User: The target is a glutathione peroxidase from Alphaproteobacteria: MRQKHISRRIWLNGLIAIGIAQIIIGRAAMAGDQATGDAYQFEFAALDGGKLPLSAWRGHPILVVNTASFCGYTPQYRDLEALWKQYRDRGVIVLGVPSNDFGQQEPGSATEIKQFCETNYDVDFPLTEKYRVVGADAHPFYRWAAGVLGEGGAPRWNFHKYLIGANGQLAGTWPSGVRPTDKAITGEIDTALAGK

The starting binder is a nanobody: QWQLVESGGGLVQAGGSLRLSCTASGFSISTYAMAWYRQTAGNEREWVAFISFKDVTFYAKSVKGRFTISRDNAKNTVYLQMNSLKPEDTAVYYCATAVVVGDDYDEIHWGQGTPVTVSS

This is the structural model for those sequences.
Amino acid sequence: MRQKHISRRIWLNGLIAIGIAQIIIGRAAMAGDQATGDAYQFEFAALDGGKLPLSAWRGHPILVVNTASFCGYTPQYRDLEALWKQYRDRGVIVLGVPSNDFGQQEPGSATEIKQFCETNYDVDFPLTEKYRVVGADAHPFYRWAAGVLGEGGAPRWNFHKYLIGANGQLAGTWPSGVRPTDKAITGEIDTALAGK
Amino acid sequence: QWQLVESGGGLVQAGGSLRLSCTASGFSISTYAMAWYRQTAGNEREWVAFISFKDVTFYAKSVKGRFTISRDNAKNTVYLQMNSLKPEDTAVYYCATAVVVGDDYDEIHWGQGTPVTVSS
């Protein structure tokens, strides 16, 4: 049987670079075609049951990261846990959103994902149920974020990061290769904390 | 140079068992998640089983309870024990690991595959 080689390059072209999000956020708020409102209108189902309305974290910066268990970037769970422990007492929320959208790299059930995160990375920050994060069927939060940022604003791979500022607005976006503990991200988190 | 070499495939009667092996060279599996995929004619590869570097295992619904993934880090080898085989398990089976490539994405590093045929 001919092996269908899925080239990463078919869907990876056009990666949006770090740092543009701050400029885009201010400019995108002017456009009438973008999503309206703030992040607090959205709610996720929690991985272990219950609900995670973003409005429960009003006034707190939220780092939202789409995740996967079988990805070269999966070791970033360690960085996310470190960031969570460093910032949680200062009111920063880390929210992981498991998704199978990229490379089918999150195939497990909610129970399997929870066990994986706890066992391999000692994760204790909030995780949602598995969601789509790109396209028309993406969770409304992801459609909103892509609408605010415009072309190239949607996640392009696993471990894409969005920062929601203390005012509920998009404050930053970073691709997979920027580690959660990178100064580009922690600098924006510190800025968001200062504006509380 | 990273290589994954699968072995242990073949022809087996429905209800039978096979044990696939995947030996890695050029890197140590002890710090990587490892997976088995399979591919039938005219279809994309589908995930079958996954084992994390701390031995947390996931299984596709179609194989759960019948297949067991395991690893032996000292032999740099991953196994797939396949029991109660069904004709629909007929496929080429691939060992895989995920590797970061640049800043933008990762890539699945594949073995060459080992064919499994389950006769009815």

Where do they meet?

Model: Every structure and outcome here is predicted by a model, and none comes from a binding measurement. Numbering is sequential along each chain and follows no antibody scheme.

The target's loop residue F70 lies against the binder's A33, A35, Y37, F50, A98 and I108. CDR2 covers a target helix carrying F116, T119, N120 and Y121, while CDR3 reaches the target's C71, G72, Y73 and W157.

User: The first round is D55G, at a CDR2 residue with no steady hold on the target. In which direction does it shift predicted affinity?

Model: In neither; affinity is likely unchanged. G55 makes no lasting contact either, which suggests that the acidic side chain matters little to the interface. The starting design remains the running best.

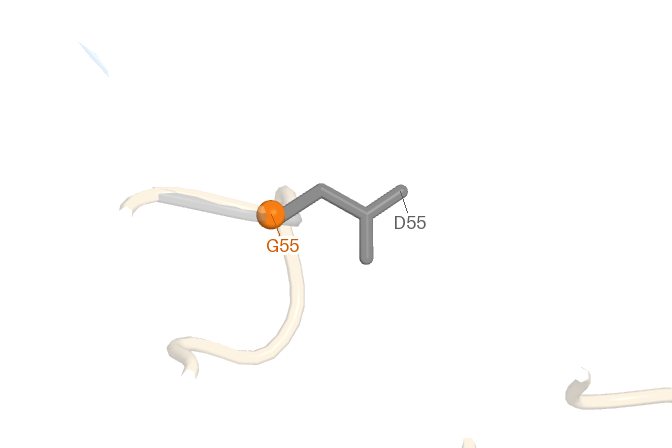
The binder's D55G swap, old side chain in gray and new residue in orange, with no target residue (blue in close-ups) near enough to be drawn. Throughout, dashed lines are the polar contacts of just the one model drawn; only those that persist from model to model count as bonds in the text.

User: In CDR3, Y105 rests against the target's W157. By your best estimate, does Y105R strengthen, weaken or preserve binding?

Model: It strengthens binding, by this estimate. R105 still lies against W157, and its backbone gains a hydrogen bond to the target's Y73. Arginine's long, flexible chain may replace the ring's packing while letting the backbone settle into that bond. Y105R is carried forward.

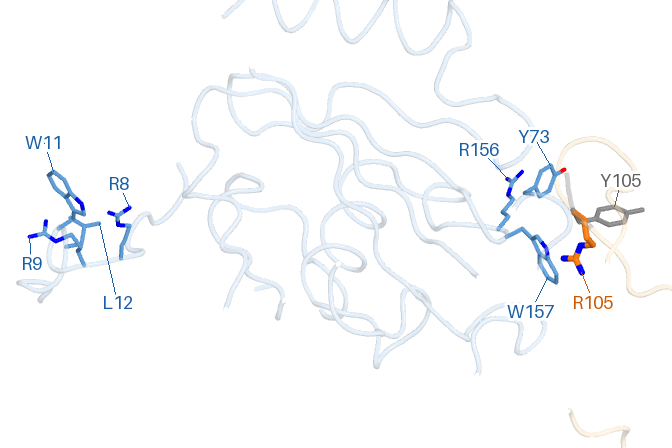
The binder's Y105R swap, with target residues including Y73, R156 and W157.

User: F50 in CDR2 touches the target's S69, F70 and F116. Relative to the running best, is F50L tighter or looser?

Model: Neither; predicted affinity is about the same. L50 touches only F70, but the backbone of the binder's Y59 gains a hydrogen bond to the target's E112, perhaps offsetting the lost packing. F50 stays.

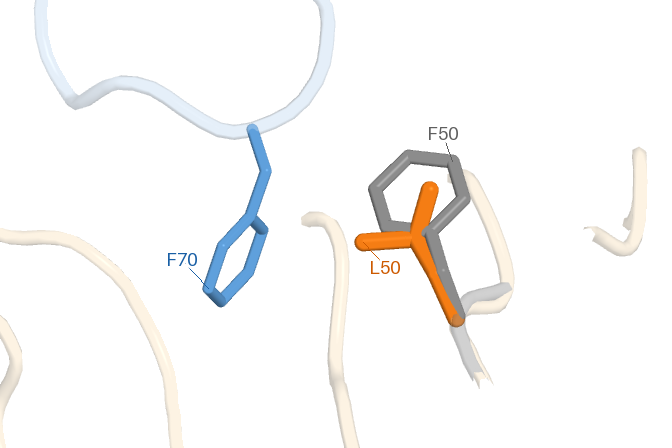
The binder's F50L swap beside target F70, with the old binder overlaid on the new pose.

User: In the running best, the backbone of CDR3's D103 hydrogen-bonds to the target's Y73 and to the backbone of its G177. Does D103N reduce affinity?

Model: No, modelled affinity seems steady. N103 keeps the G177 bond and loses the one to Y73, so neither that bond nor the negative charge appears essential. The swap is not kept.

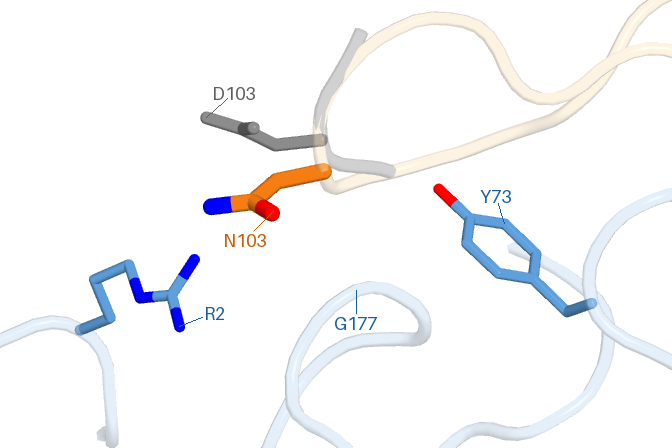
The binder's D103N swap, with target R2, Y73 and G177.

User: R105 has its backbone bond to target Y73 and its contact with W157. If R105F were built, would it beat the running best?

Model: Probably not; it is predicted to fall short. F105 lies against the target's R156 and W157 but lacks the Y73 bond, as the original tyrosine does. Ring packing apparently cannot make up the difference, and R105 stays.

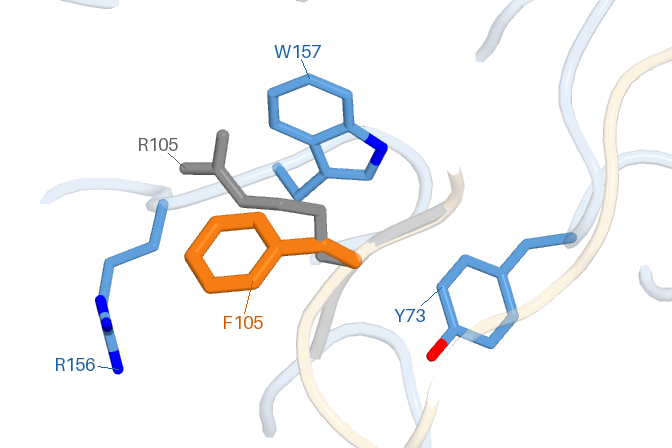
The binder's R105F swap, with target Y73, R156 and W157.

User: R105D reverses the charge at that same contact with target Y73 and W157. Which way does affinity move?

Model: Downward; affinity is expected to drop. D105 keeps the backbone bond to Y73 but loses W157. The binder's D103 also loses its bond to target G177, and its I108 comes away from target F70. Aspartate is probably too short and polar to cover the tryptophan ring, and the change may unsettle CDR3. The running best stands.

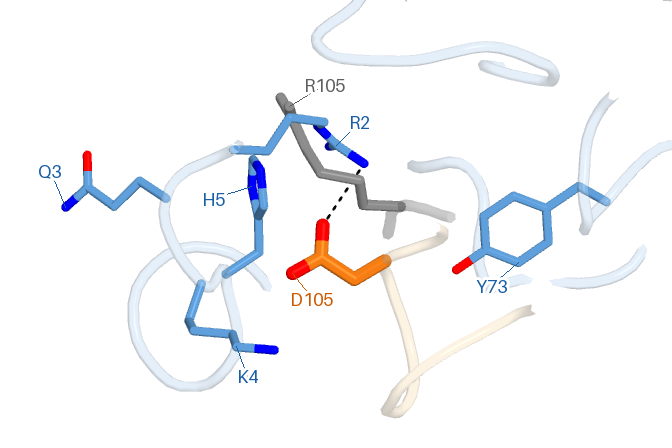
The binder's R105D swap, with target R2, Q3, K4, H5 and Y73 and the old binder overlaid on the new pose.

User: S52 in CDR2 sits against the target's F116 and hydrogen-bonds to its N120. What is your estimate for S52R?

Model: It weakens binding greatly, by this estimate. The model cannot place this variant reliably, so there are no new contacts to describe. A plausible reading is that arginine cannot fit where a small serine tucks against the helix. S52 stays.

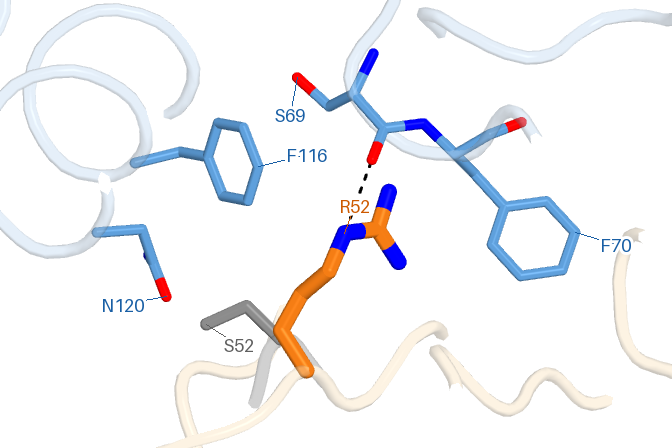
The binder's S52R swap, with target S69, F70, F116 and N120.

User: R105W puts a larger ring where arginine meets the target's Y73 and W157. Is it tighter or looser than the running best?

Model: Looser, in the prediction. W105 touches the target's R2 and W157 but makes no backbone bond to Y73. Like the other aromatics here, it seems to gain its packing at the expense of that bond. The swap is dropped.

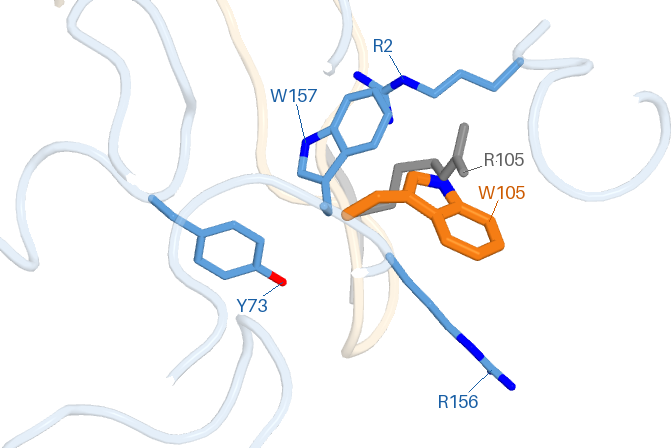
The binder's R105W swap, with target R2, Y73, R156 and W157.

User: R105G removes the side chain that lies on target W157. Does that reduce affinity?

Model: Yes, computed affinity seems to decrease. G105 retains the backbone bond to target Y73 but has nothing to lay against W157. Of the residues tried here, only arginine supplies both contacts, which may explain its advantage. It stays.

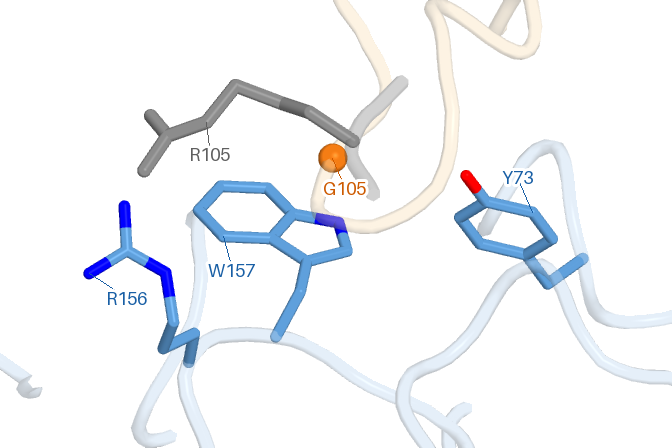
The binder's R105G swap, with target Y73, R156 and W157.

User: D104 in CDR3 also bonds through its backbone to target Y73. Would a D104H variant outdo the running best?

Model: Probably not; they are predicted to be even. H104 keeps that bond and adds contact with the target's P175, to no evident benefit. A contact made through the backbone may leave latitude in the side chain. D104 is retained.

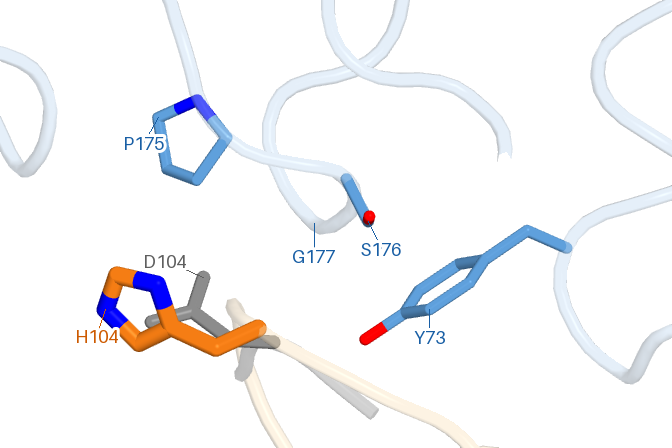
The binder's D104H swap, with target Y73, P175, S176 and G177.

User: A98 in CDR3 nestles against the target's F70 and C71. Predict the direction in which A98G shifts affinity.

Model: Sharply downward, by the prediction. No trustworthy bound arrangement emerges, so contacts cannot explain the result. Losing the methyl group may leave a gap beside F70, and glycine may also loosen the base of the loop. The swap is discarded.

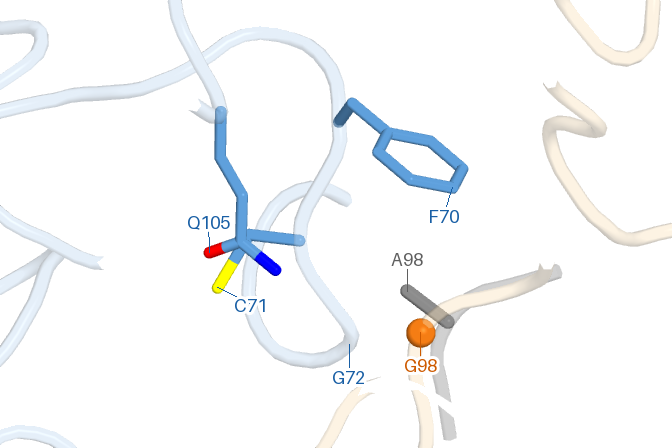
The binder's A98G swap, with target F70, C71, G72 and Q105.

User: A33 in CDR1 touches target F70 too. Does A33N strengthen, weaken or preserve binding?

Model: It strengthens binding greatly, by this estimate. N33 stays against F70 and adds a hydrogen bond to the backbone of the target's S69. The amide probably satisfies a polar backbone group that alanine cannot, fastening the loop that presents F70. A33N joins Y105R in the running best.

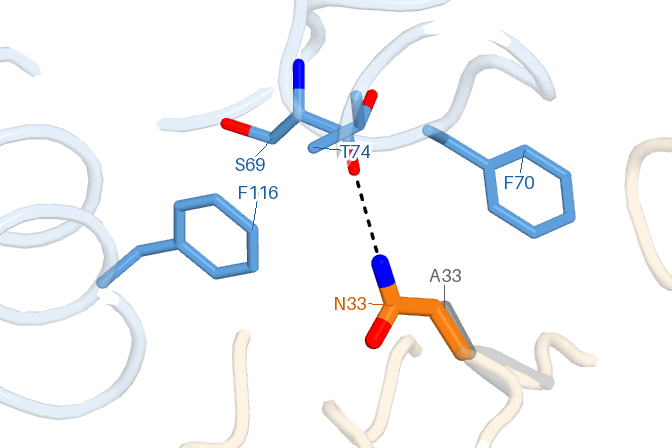
The binder's A33N swap, with target S69, F70, T74 and F116.

User: A98P replaces the alanine beside target F70 and C71 with proline. Is it tighter or looser than that new running best?

Model: Tighter, as modelled. P98 keeps both contacts and also reaches the target's G72, although the binder's D103 loses its backbone bonds to target Y73 and G177. Proline may fill more space and stiffen the loop, the opposite of glycine on both counts. A98P is carried forward.

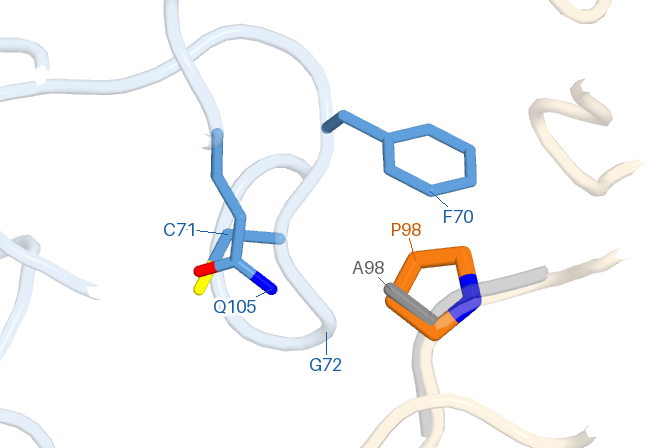
The binder's A98P swap, with target F70, C71, G72 and Q105.

User: D106 in CDR3 lies against the target's C71 and G72 and hydrogen-bonds to its Q105, W157 and G72 backbone. Does D106S reduce affinity?

Model: Yes, predicted affinity seems to fall. S106 keeps the G72 bond and touches target Y73, but loses the other bonds and the original packing. The binder's P98 also parts from G72, and its D104 loses contacts it has in the running best with target P175 and the G177 backbone. A single hydroxyl probably cannot serve all the partners of a branched carboxylate. D106 stays.

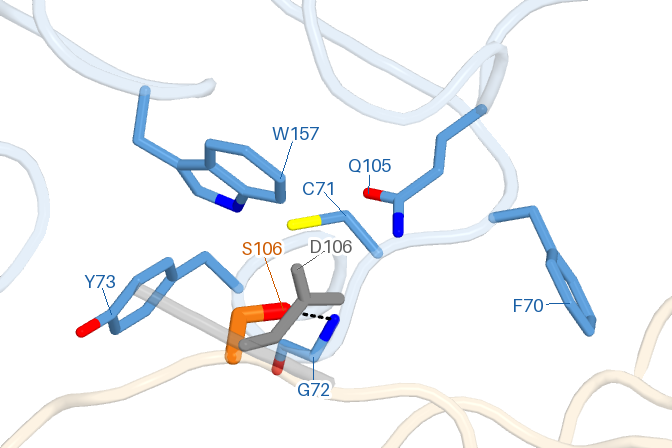
The binder's D106S swap, with target residues including C71, G72, Y73, Q105 and W157.

User: F53 in CDR2 covers the target's N120 and Y121. If F53N were built, would it beat the running best?

Model: Probably not; it is predicted to fall far short. N53 hydrogen-bonds to N120, but the ring's packing is gone, as is the backbone bond from the binder's K54 to N120. The new polar contact seems a poor trade for broad aromatic cover on the helix. F53 stays.

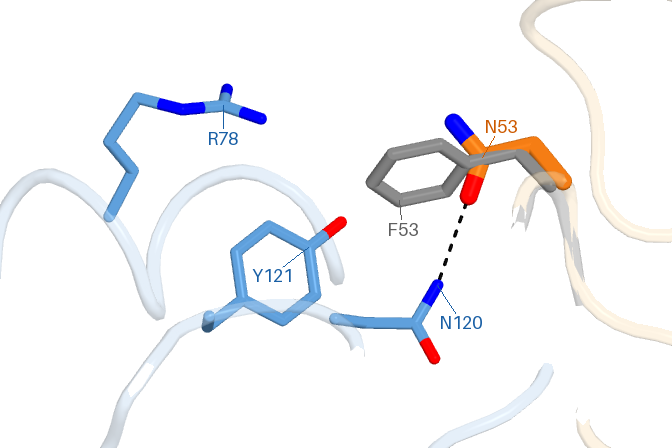
The binder's F53N swap, with target R78, N120 and Y121.

User: Which design comes out best overall?

Model: A33N+A98P+Y105R, predicted to bind far better than the starting design, with a confidently modelled interface: QWQLVESGGGLVQAGGSLRLSCTASGFSISTYNMAWYRQTAGNEREWVAFISFKDVTFYAKSVKGRFTISRDNAKNTVYLQMNSLKPEDTAVYYCATPVVVGDDRDEIHWGQGTPVTVSS

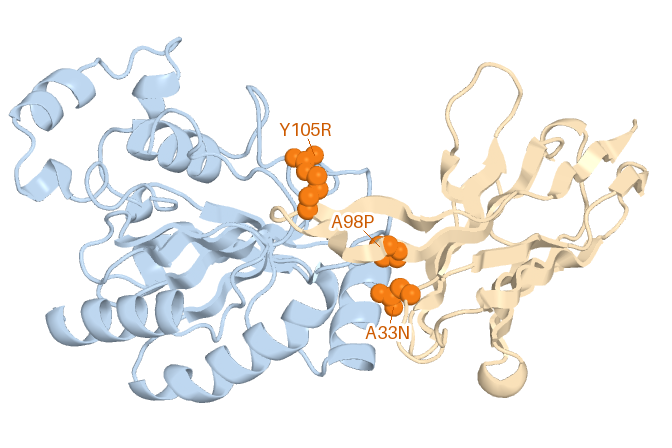
The whole final complex, target in pale blue and binder in pale orange, with the side chains of A33N+A98P+Y105R as orange spheres.

User: What does this target want from a binder?

Model: Around the target's F70, the predictions favor close packing, with binder N33 bonding to the neighboring backbone and a compact, rigid P98. Against the target helix, they favor a small polar S52 and an aromatic F53. In CDR3, they favor D106 for its network of hydrogen bonds and R105 for combining contact on target W157 with a backbone bond to Y73. R105 sits near the target's like-charged R156, so simple charge attraction is a doubtful explanation.

Binder positions 50, 55, 103 and 104 tolerate the swaps tried, with no predicted gain. The predictions argue against a bulky arginine at 52, glycine at 98, serine at 106, and aromatics, aspartate or glycine at 105. They favor a new hydrogen bond that adds to existing packing, as at 33, over one that replaces it, as at 53.